Reshaping a Minibinder Against Hcp

An isoleucine sits among small and polar side chains on a β-sheet of the target, the type VI secretion system tube protein Hcp from a gammaproteobacterium. All structures and binding outcomes described here were computed, and none was measured.

Target sequence: MSIYIQYGGIIGQASDAEHKGWMTAYKLAWDVDREITSAASTRGDRESSNASMGELSFVRAMDIATVDLFAEACCGQGKQAVIHLTKTGKGRGDEVYMAYTLKNCFVSDYAVSITPDHRDRPMEIITLGFTYAEVRYTSYDDKGIPITSASRSFDAATNIVG

Starting binder, 81 residues: GFPVFDTVDDALRELRRLARATGNRRIARAFNEVARAIDNGEDGASLWFNFHRQARKIDKYAGDEEAANTLRQLAELARRQ

Here is the predicted structure of the unmutated complex.
Amino acid sequence: MSIYIQYGGIIGQASDAEHKGWMTAYKLAWDVDREITSAASTRGDRESSNASMGELSFVRAMDIATVDLFAEACCGQGKQAVIHLTKTGKGRGDEVYMAYTLKNCFVSDYAVSITPDHRDRPMEIITLGFTYAEVRYTSYDDKGIPITSASRSFDAATNIVG
Amino acid sequence: GFPVFDTVDDALRELRRLARATGNRRIARAFNEVARAIDNGEDGASLWFNFHRQARKIDKYAGDEEAANTLRQLAELARRQ
Repeated sequence: MSIYIQYGGIIGQASDAEHKGWMTAYKLAWDVDREITSAASTRGDRESSNASMGELSFVRAMDIATVDLFAEACCGQGKQAVIHLTKTGKGRGDEVYMAYTLKNCFVSDYAVSITPDHRDRPMEIITLGFTYAEVRYTSYDDKGIPITSASRSFDAATNIVG
Repeated sequence: GFPVFDTVDDALRELRRLARATGNRRIARAFNEVARAIDNGEDGASLWFNFHRQARKIDKYAGDEEAANTLRQLAELARRQ
């Protein structure tokens, strides 16, 4: 199972034929959270009118993309992220079973951790904030042919589900 | 300043105390997820990623500086293991 990330025009080091030049990551985490407040506790709550999409984070080893990710964390403007989750099909190449498309993204947090004195690779955590997300799931048959694909989207700026 | 913790166990104990003292569901959820990750024997990089993310969520959505600082220290302590 692999995670490929494309963010703006950043060039990564993925060598997979279908994801050449994408960034890779070891782990990804995202959640959507909605707080439901009682009428007695609502006093002009700035979050009461829409769902709070959490931030999406991924962790990866530093590579050639690192300097551009750092620059994005410092002063980047809204960009698009495309994230593919892949798994090896039965005797075939990678199958993209999940695709996230995020719009109006910013690198909202960038963290580095280096364990001294060993063969540890420098690792970085990148956190993306965004106002639009599309989630697409694709199932495949035993031959690697897509059977079905479904998608839904949410625009946090307008609170519209697609 | 915030308290400084020397061990994962001490920081974890403090996070549990904060969850109970505040009654904050986000802090309680963070504690449960952190405790589960440690019990599952996840490696140091995975724990660091998880705990750093939990700290950021507490800062942003709960606004509890003590809990967020405790989680940041947990992340660094776990990374070293």

The binder laid its third helix across the sheet, with its Trp48, Phe49 and His52 meeting that isoleucine, Ile125. Its basic residues faced the target's Asp31, Asp33, Glu55, Asp109 and Asp120. Every mutation was made in the binder, and each mutant was built on and compared with the best design so far.

The first mutant changed phenylalanine 49 to isoleucine, arginine 53 to glutamine and tyrosine 61 to aspartate. Phe49 had covered the target's Lys27 to Ala29, Ser57 to Val59, and Ile125; Arg53 had paired with target Asp31; Tyr61 had only grazed the surface. Predicted binding was weaker. Ile49 fell short of Ile125 and Gln53 lost the salt bridge, either of which could have mattered.

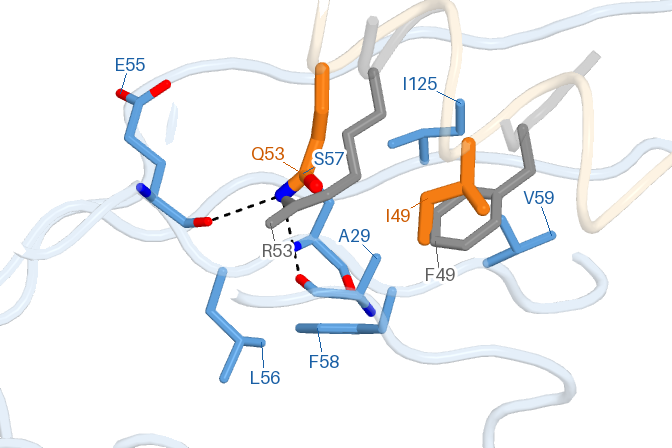
Phenylalanine 49 to isoleucine and arginine 53 to glutamine near target Ala29, Ser57 and Ile125, with old side chains gray, new ones orange and target residues blue. In every panel, a dashed line is a polar contact in that particular model; the discussion ignores those that don't recur across predictions.

The second mutant changed arginine 29, which had no steady partner, to valine, and phenylalanine 49, lying across the sheet, to tyrosine. The calculation strongly disfavored it and gave no reliable complex. The added hydroxyl may have been hard to bury.

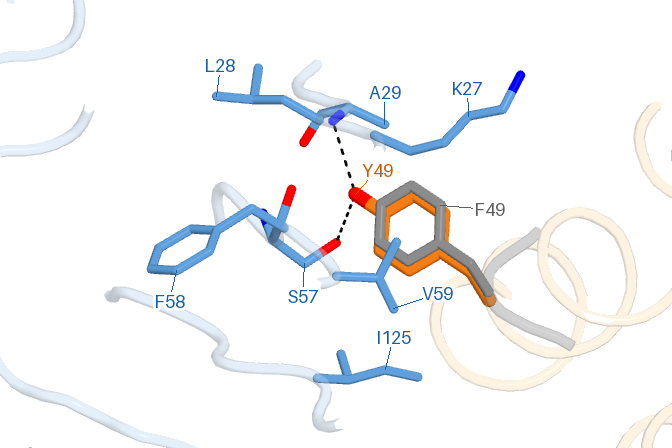
Phenylalanine 49 to tyrosine near target Lys27, Val59 and Ile125.

Next came arginine 26 to lysine, phenylalanine 49 to asparagine and arginine 53 to histidine, at positions that had touched target Asp33, Val59 and Asp31, respectively. Predicted binding was much weaker, and the binder's placement became uncertain. A small polar amide was probably a poor substitute for the phenyl ring.

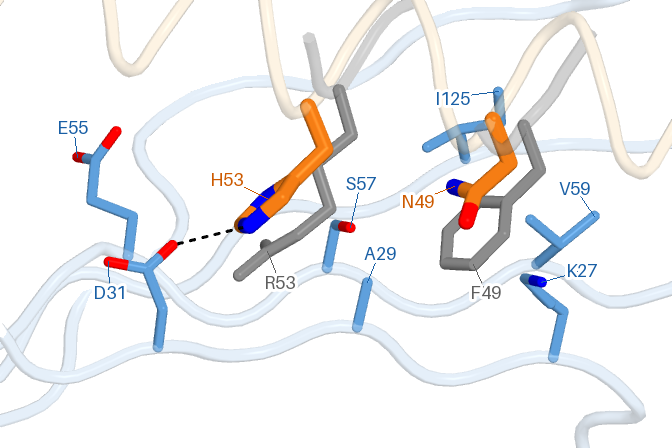
Phenylalanine 49 to asparagine and arginine 53 to histidine near target Asp31 and Val59.

Arginine 26 to glutamine was combined with tryptophan 48 to phenylalanine. The arginine had paired with target Asp33, while the tryptophan had spanned target Ala111 to Ser113 and Met123 to Ile125. These mutations were predicted to impair binding. The salt bridge vanished and the smaller ring reached only Ser113, Met123 and Ile125, so both losses may have contributed.

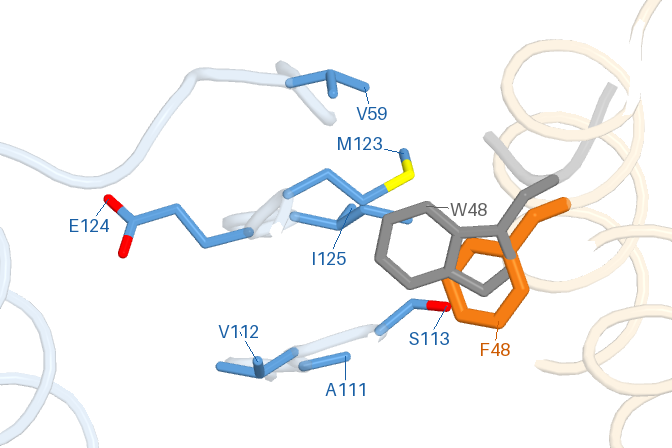
Tryptophan 48 to phenylalanine near target Ala111, Met123 and Ile125.

Another mutant changed phenylalanine 49 to glycine, tyrosine 61 to tryptophan and arginine 79 to histidine. Phe49 had been central and Tyr61 peripheral, while Arg79 had bonded to target Ser113, Thr115 and Asp120. The calculation heavily disfavored the set, leaving no dependable structure. Glycine would be expected both to leave a cavity and to loosen the helix.

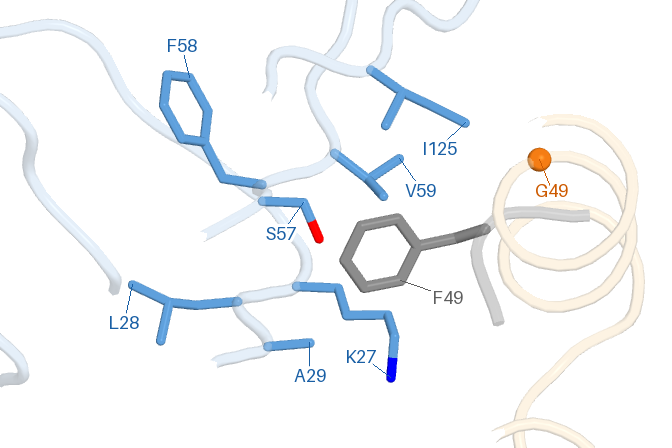
Phenylalanine 49 to glycine near target Ala29, Val59 and Ile125.

Arginine 29 to glutamate, at a position without steady contacts, accompanied arginine 79 to phenylalanine, which replaced the partner of target Asp120. Predicted binding was far weaker, and no trustworthy arrangement emerged. Removing positive charge near an acidic surface was a plausible cause.

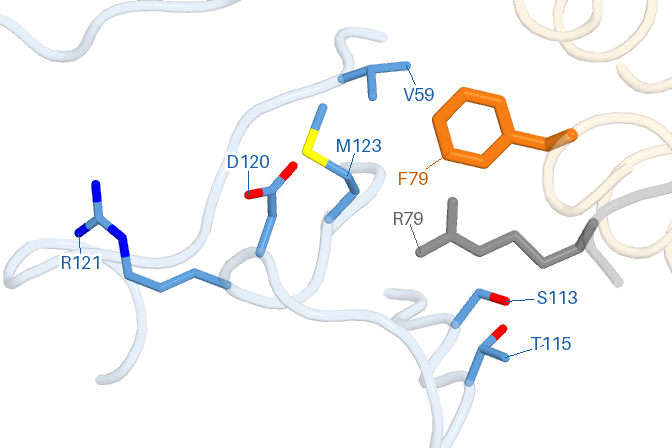
Arginine 79 to phenylalanine near target Ser113, Thr115 and Asp120.

The seventh mutant changed alanine 45 to valine and lysine 57 to phenylalanine. The alanine had lacked a steady partner, and the lysine had paired with target Asp31. Predicted binding was stronger, and both mutations were kept. Val45 reached target Met123, whereas Phe57 made no lasting contact, suggesting that new nonpolar packing outweighed a lost salt bridge.

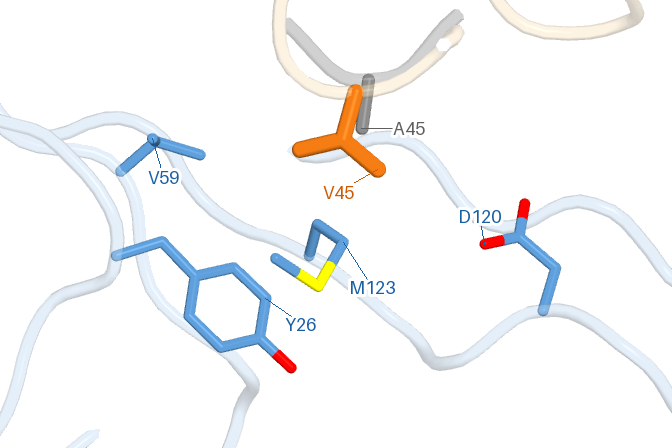
Alanine 45 to valine near target Tyr26 and Met123.

Then came phenylalanine 49 to glutamate, arginine 56 to lysine and arginine 79 to tyrosine. On the target, Phe49 had covered the central strands, Arg56 had engaged Glu55, Ser108 and Asp109, and Arg79 had held Ser113, Asp120 and Arg121. The combination was predicted to impair binding greatly. Glu49 paired with target Lys27 but covered less of the sheet, Lys56 kept only Asp109, and Tyr79 only Ser113. New charge pairing apparently could not repay these losses.

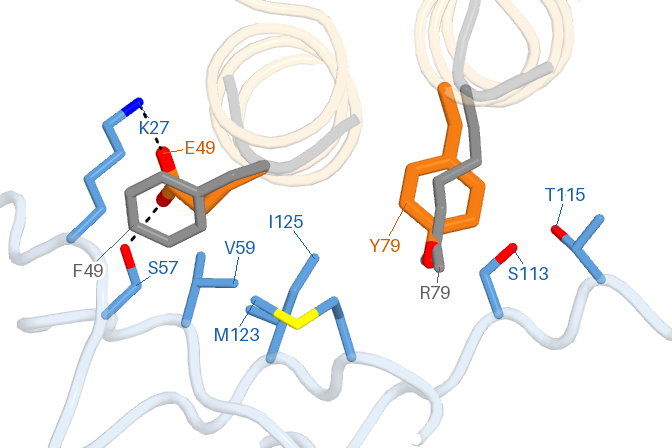
Phenylalanine 49 to glutamate and arginine 79 to tyrosine near target Lys27 and Ser113.

Serine 46 to lysine was tried with glutamate 76 to tyrosine. The serine had hydrogen-bonded to target Lys27, and the glutamate had brushed target Ser113. Predicted binding was much weaker. Lys46 lay against target Tyr26 instead, perhaps repelled by Lys27, and Tyr76 found no steady partner.

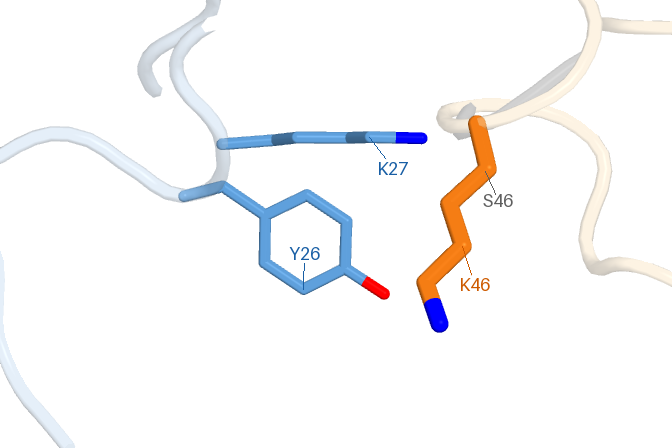
Serine 46 to lysine near target Tyr26 and Lys27.

Aspartate 6 to serine and glycine 44 to serine altered positions with no lasting hold on the target. The calculation favored this mutant, which became the best design so far. Neither serine gained a partner, so the contacts did not explain the result, although replacing glycine can steady a helix.

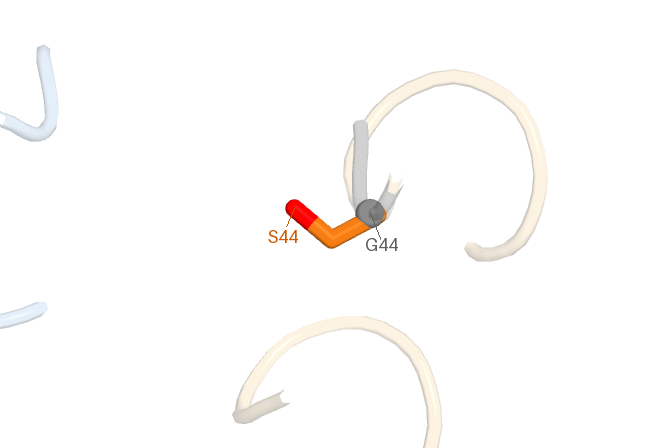
Glycine 44 to serine, with no target residue close enough to draw.

Alanine 19 to valine, outside the interface, was paired with tryptophan 48 to phenylalanine, where the indole had stretched from target Val59 to Met123. Predicted binding was far weaker. Phe48 touched only target Ser113 and Ile125, and binder Arg79 released target Ser113 and Asp120. Salt bridges gained by the second helix apparently did not compensate.

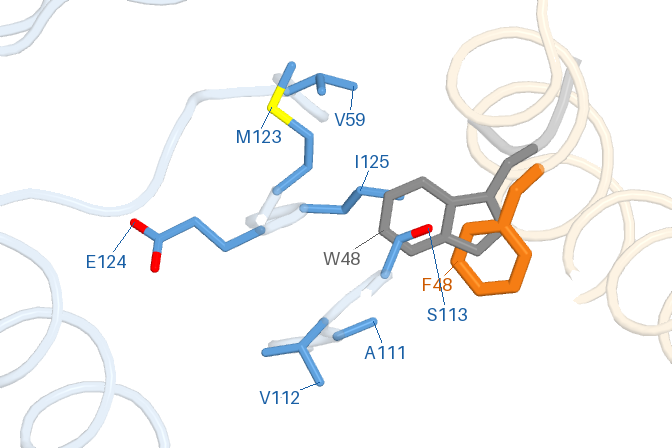
Tryptophan 48 to phenylalanine near target Val59, Ser113 and Ile125.

The twelfth mutant changed serine 46 to threonine, tryptophan 48 to phenylalanine and arginine 53 to glutamine. Their target partners had included Lys27, Met123 and Asp31, respectively. It was strongly disfavored by the calculation and could not be placed reliably. Trimming the ring while removing a charge may have undermined separate parts of the interface at once.

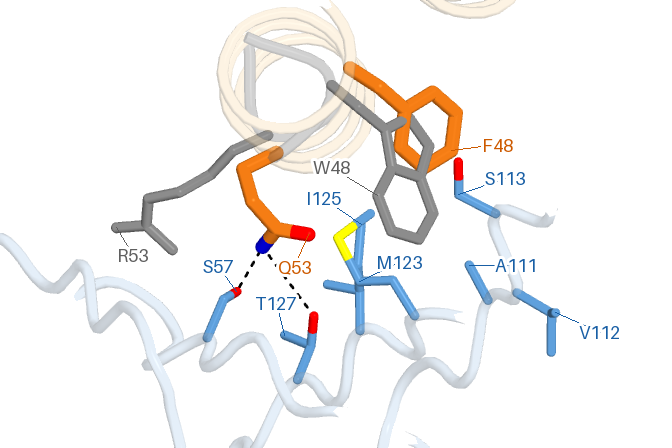
Tryptophan 48 to phenylalanine and arginine 53 to glutamine near target Ser57 and Ile125.

Arginine 53 to glutamine was then joined by aspartate 64 to serine, in a loop without steady contacts. Arg53 had touched target Ala29, Asp31, Glu55 and Ser57. The pair was predicted to impair binding. Gln53 retained only Ser57 and Ser64 gained nothing, which pointed toward the shorter, neutral side chain at 53.

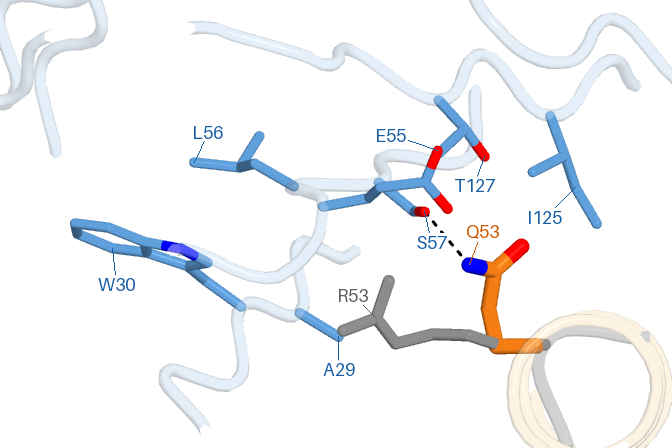
Arginine 53 to glutamine near target Ala29, Glu55 and Ser57.

Serine 46 to threonine and tryptophan 48 to phenylalanine were also tried as a pair, replacing partners of target Lys27 and the patch around Met123. Predicted binding was much weaker. Thr46 preserved the serine's contacts, but Phe48 held only target Ser113 and Ile125, making the smaller ring the likelier cause.

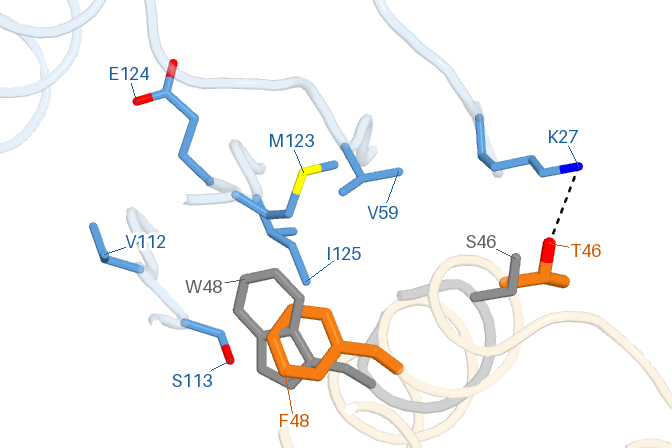
Tryptophan 48 to phenylalanine and serine 46 to threonine near target Lys27, Ser113 and Ile125.

Another mutant changed arginine 53 to tyrosine, arginine 56 to lysine and lysine 60 to phenylalanine. Between them, the old residues had formed salt bridges with target Asp31, Glu55 and Asp109. The mutations were predicted to improve binding and were carried forward. Tyr53 lay along target Ala29, Trp30 and Ser57 and hydrogen-bonded to Asp31. Lys56 still paired with Glu55, Phe60 covered target Met53 to Glu55, and binder Arg25 engaged target Asp33 to Glu35. Broader packing with polar bonds retained may explain the gain, but no single mutation could be credited.

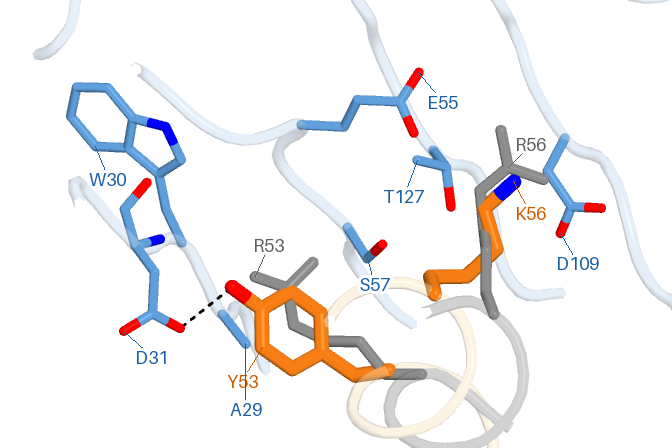
Arginine 53 to tyrosine and arginine 56 to lysine near target Trp30, Asp31, Glu55 and Asp109.

Arginine 25 to glutamate came with phenylalanine 49 to tyrosine. The arginine had paired with target Asp33 and Glu35, and the phenylalanine had still covered the central strands. The calculation strongly disfavored this mutant and found no convincing complex. Charge repulsion and a buried hydroxyl were both possible causes.

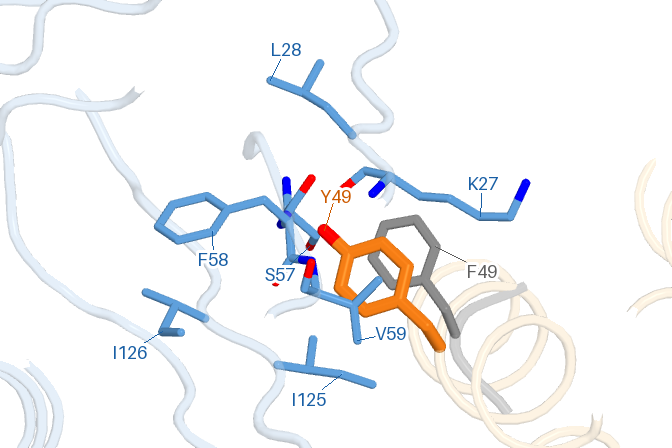
Phenylalanine 49 to tyrosine, overlaid on the earlier design's pose, near target Lys27, Val59 and Ile125.

The best design overall carried Ser6, Ser44, Val45, Tyr53, Lys56, Phe57 and Phe60. Its predicted binding was much stronger than that of the starting binder, and its interface was modelled with confidence.

Final binder: GFPVFSTVDDALRELRRLARATGNRRIARAFNEVARAIDNGEDSVSLWFNFHYQAKFIDFYAGDEEAANTLRQLAELARRQ

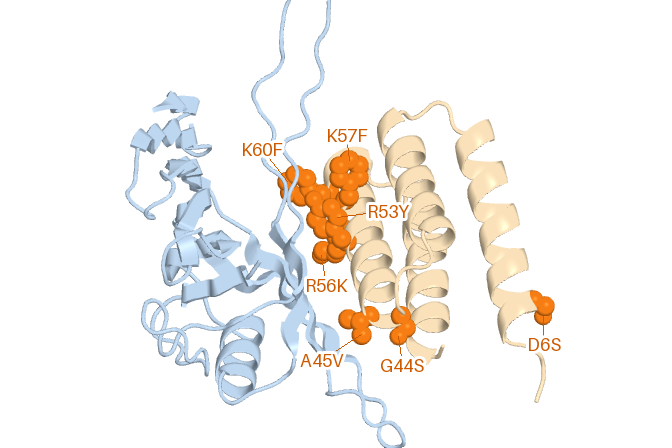
The final complex, with the target pale blue, the binder pale orange and the mutated side chains as orange spheres.

The predictions favored an aromatic center on the binder's third helix: Trp48 over target Ala111 to Ser113 and Met123 to Ile125, and Phe49 over target Ala29, Val59 and Ile125. Every mutant that replaced either fared worse, although each carried other mutations too. Beside this center, the favored binder had a small nonpolar residue at 45 against target Met123 and a serine at 46 against target Lys27. Farther along, it had a hydrogen-bonding aromatic at 53, a positive charge at 56 and a nonpolar ring at 60. Its arginines at 25, 26 and 29 faced the target's acidic loop from Asp31 to Glu35. The calculations argued against a smaller ring at 48, smaller or more polar residues at 49, lysine at 46, glutamine at 53, replacement of Arg79, and acidic side chains facing that loop.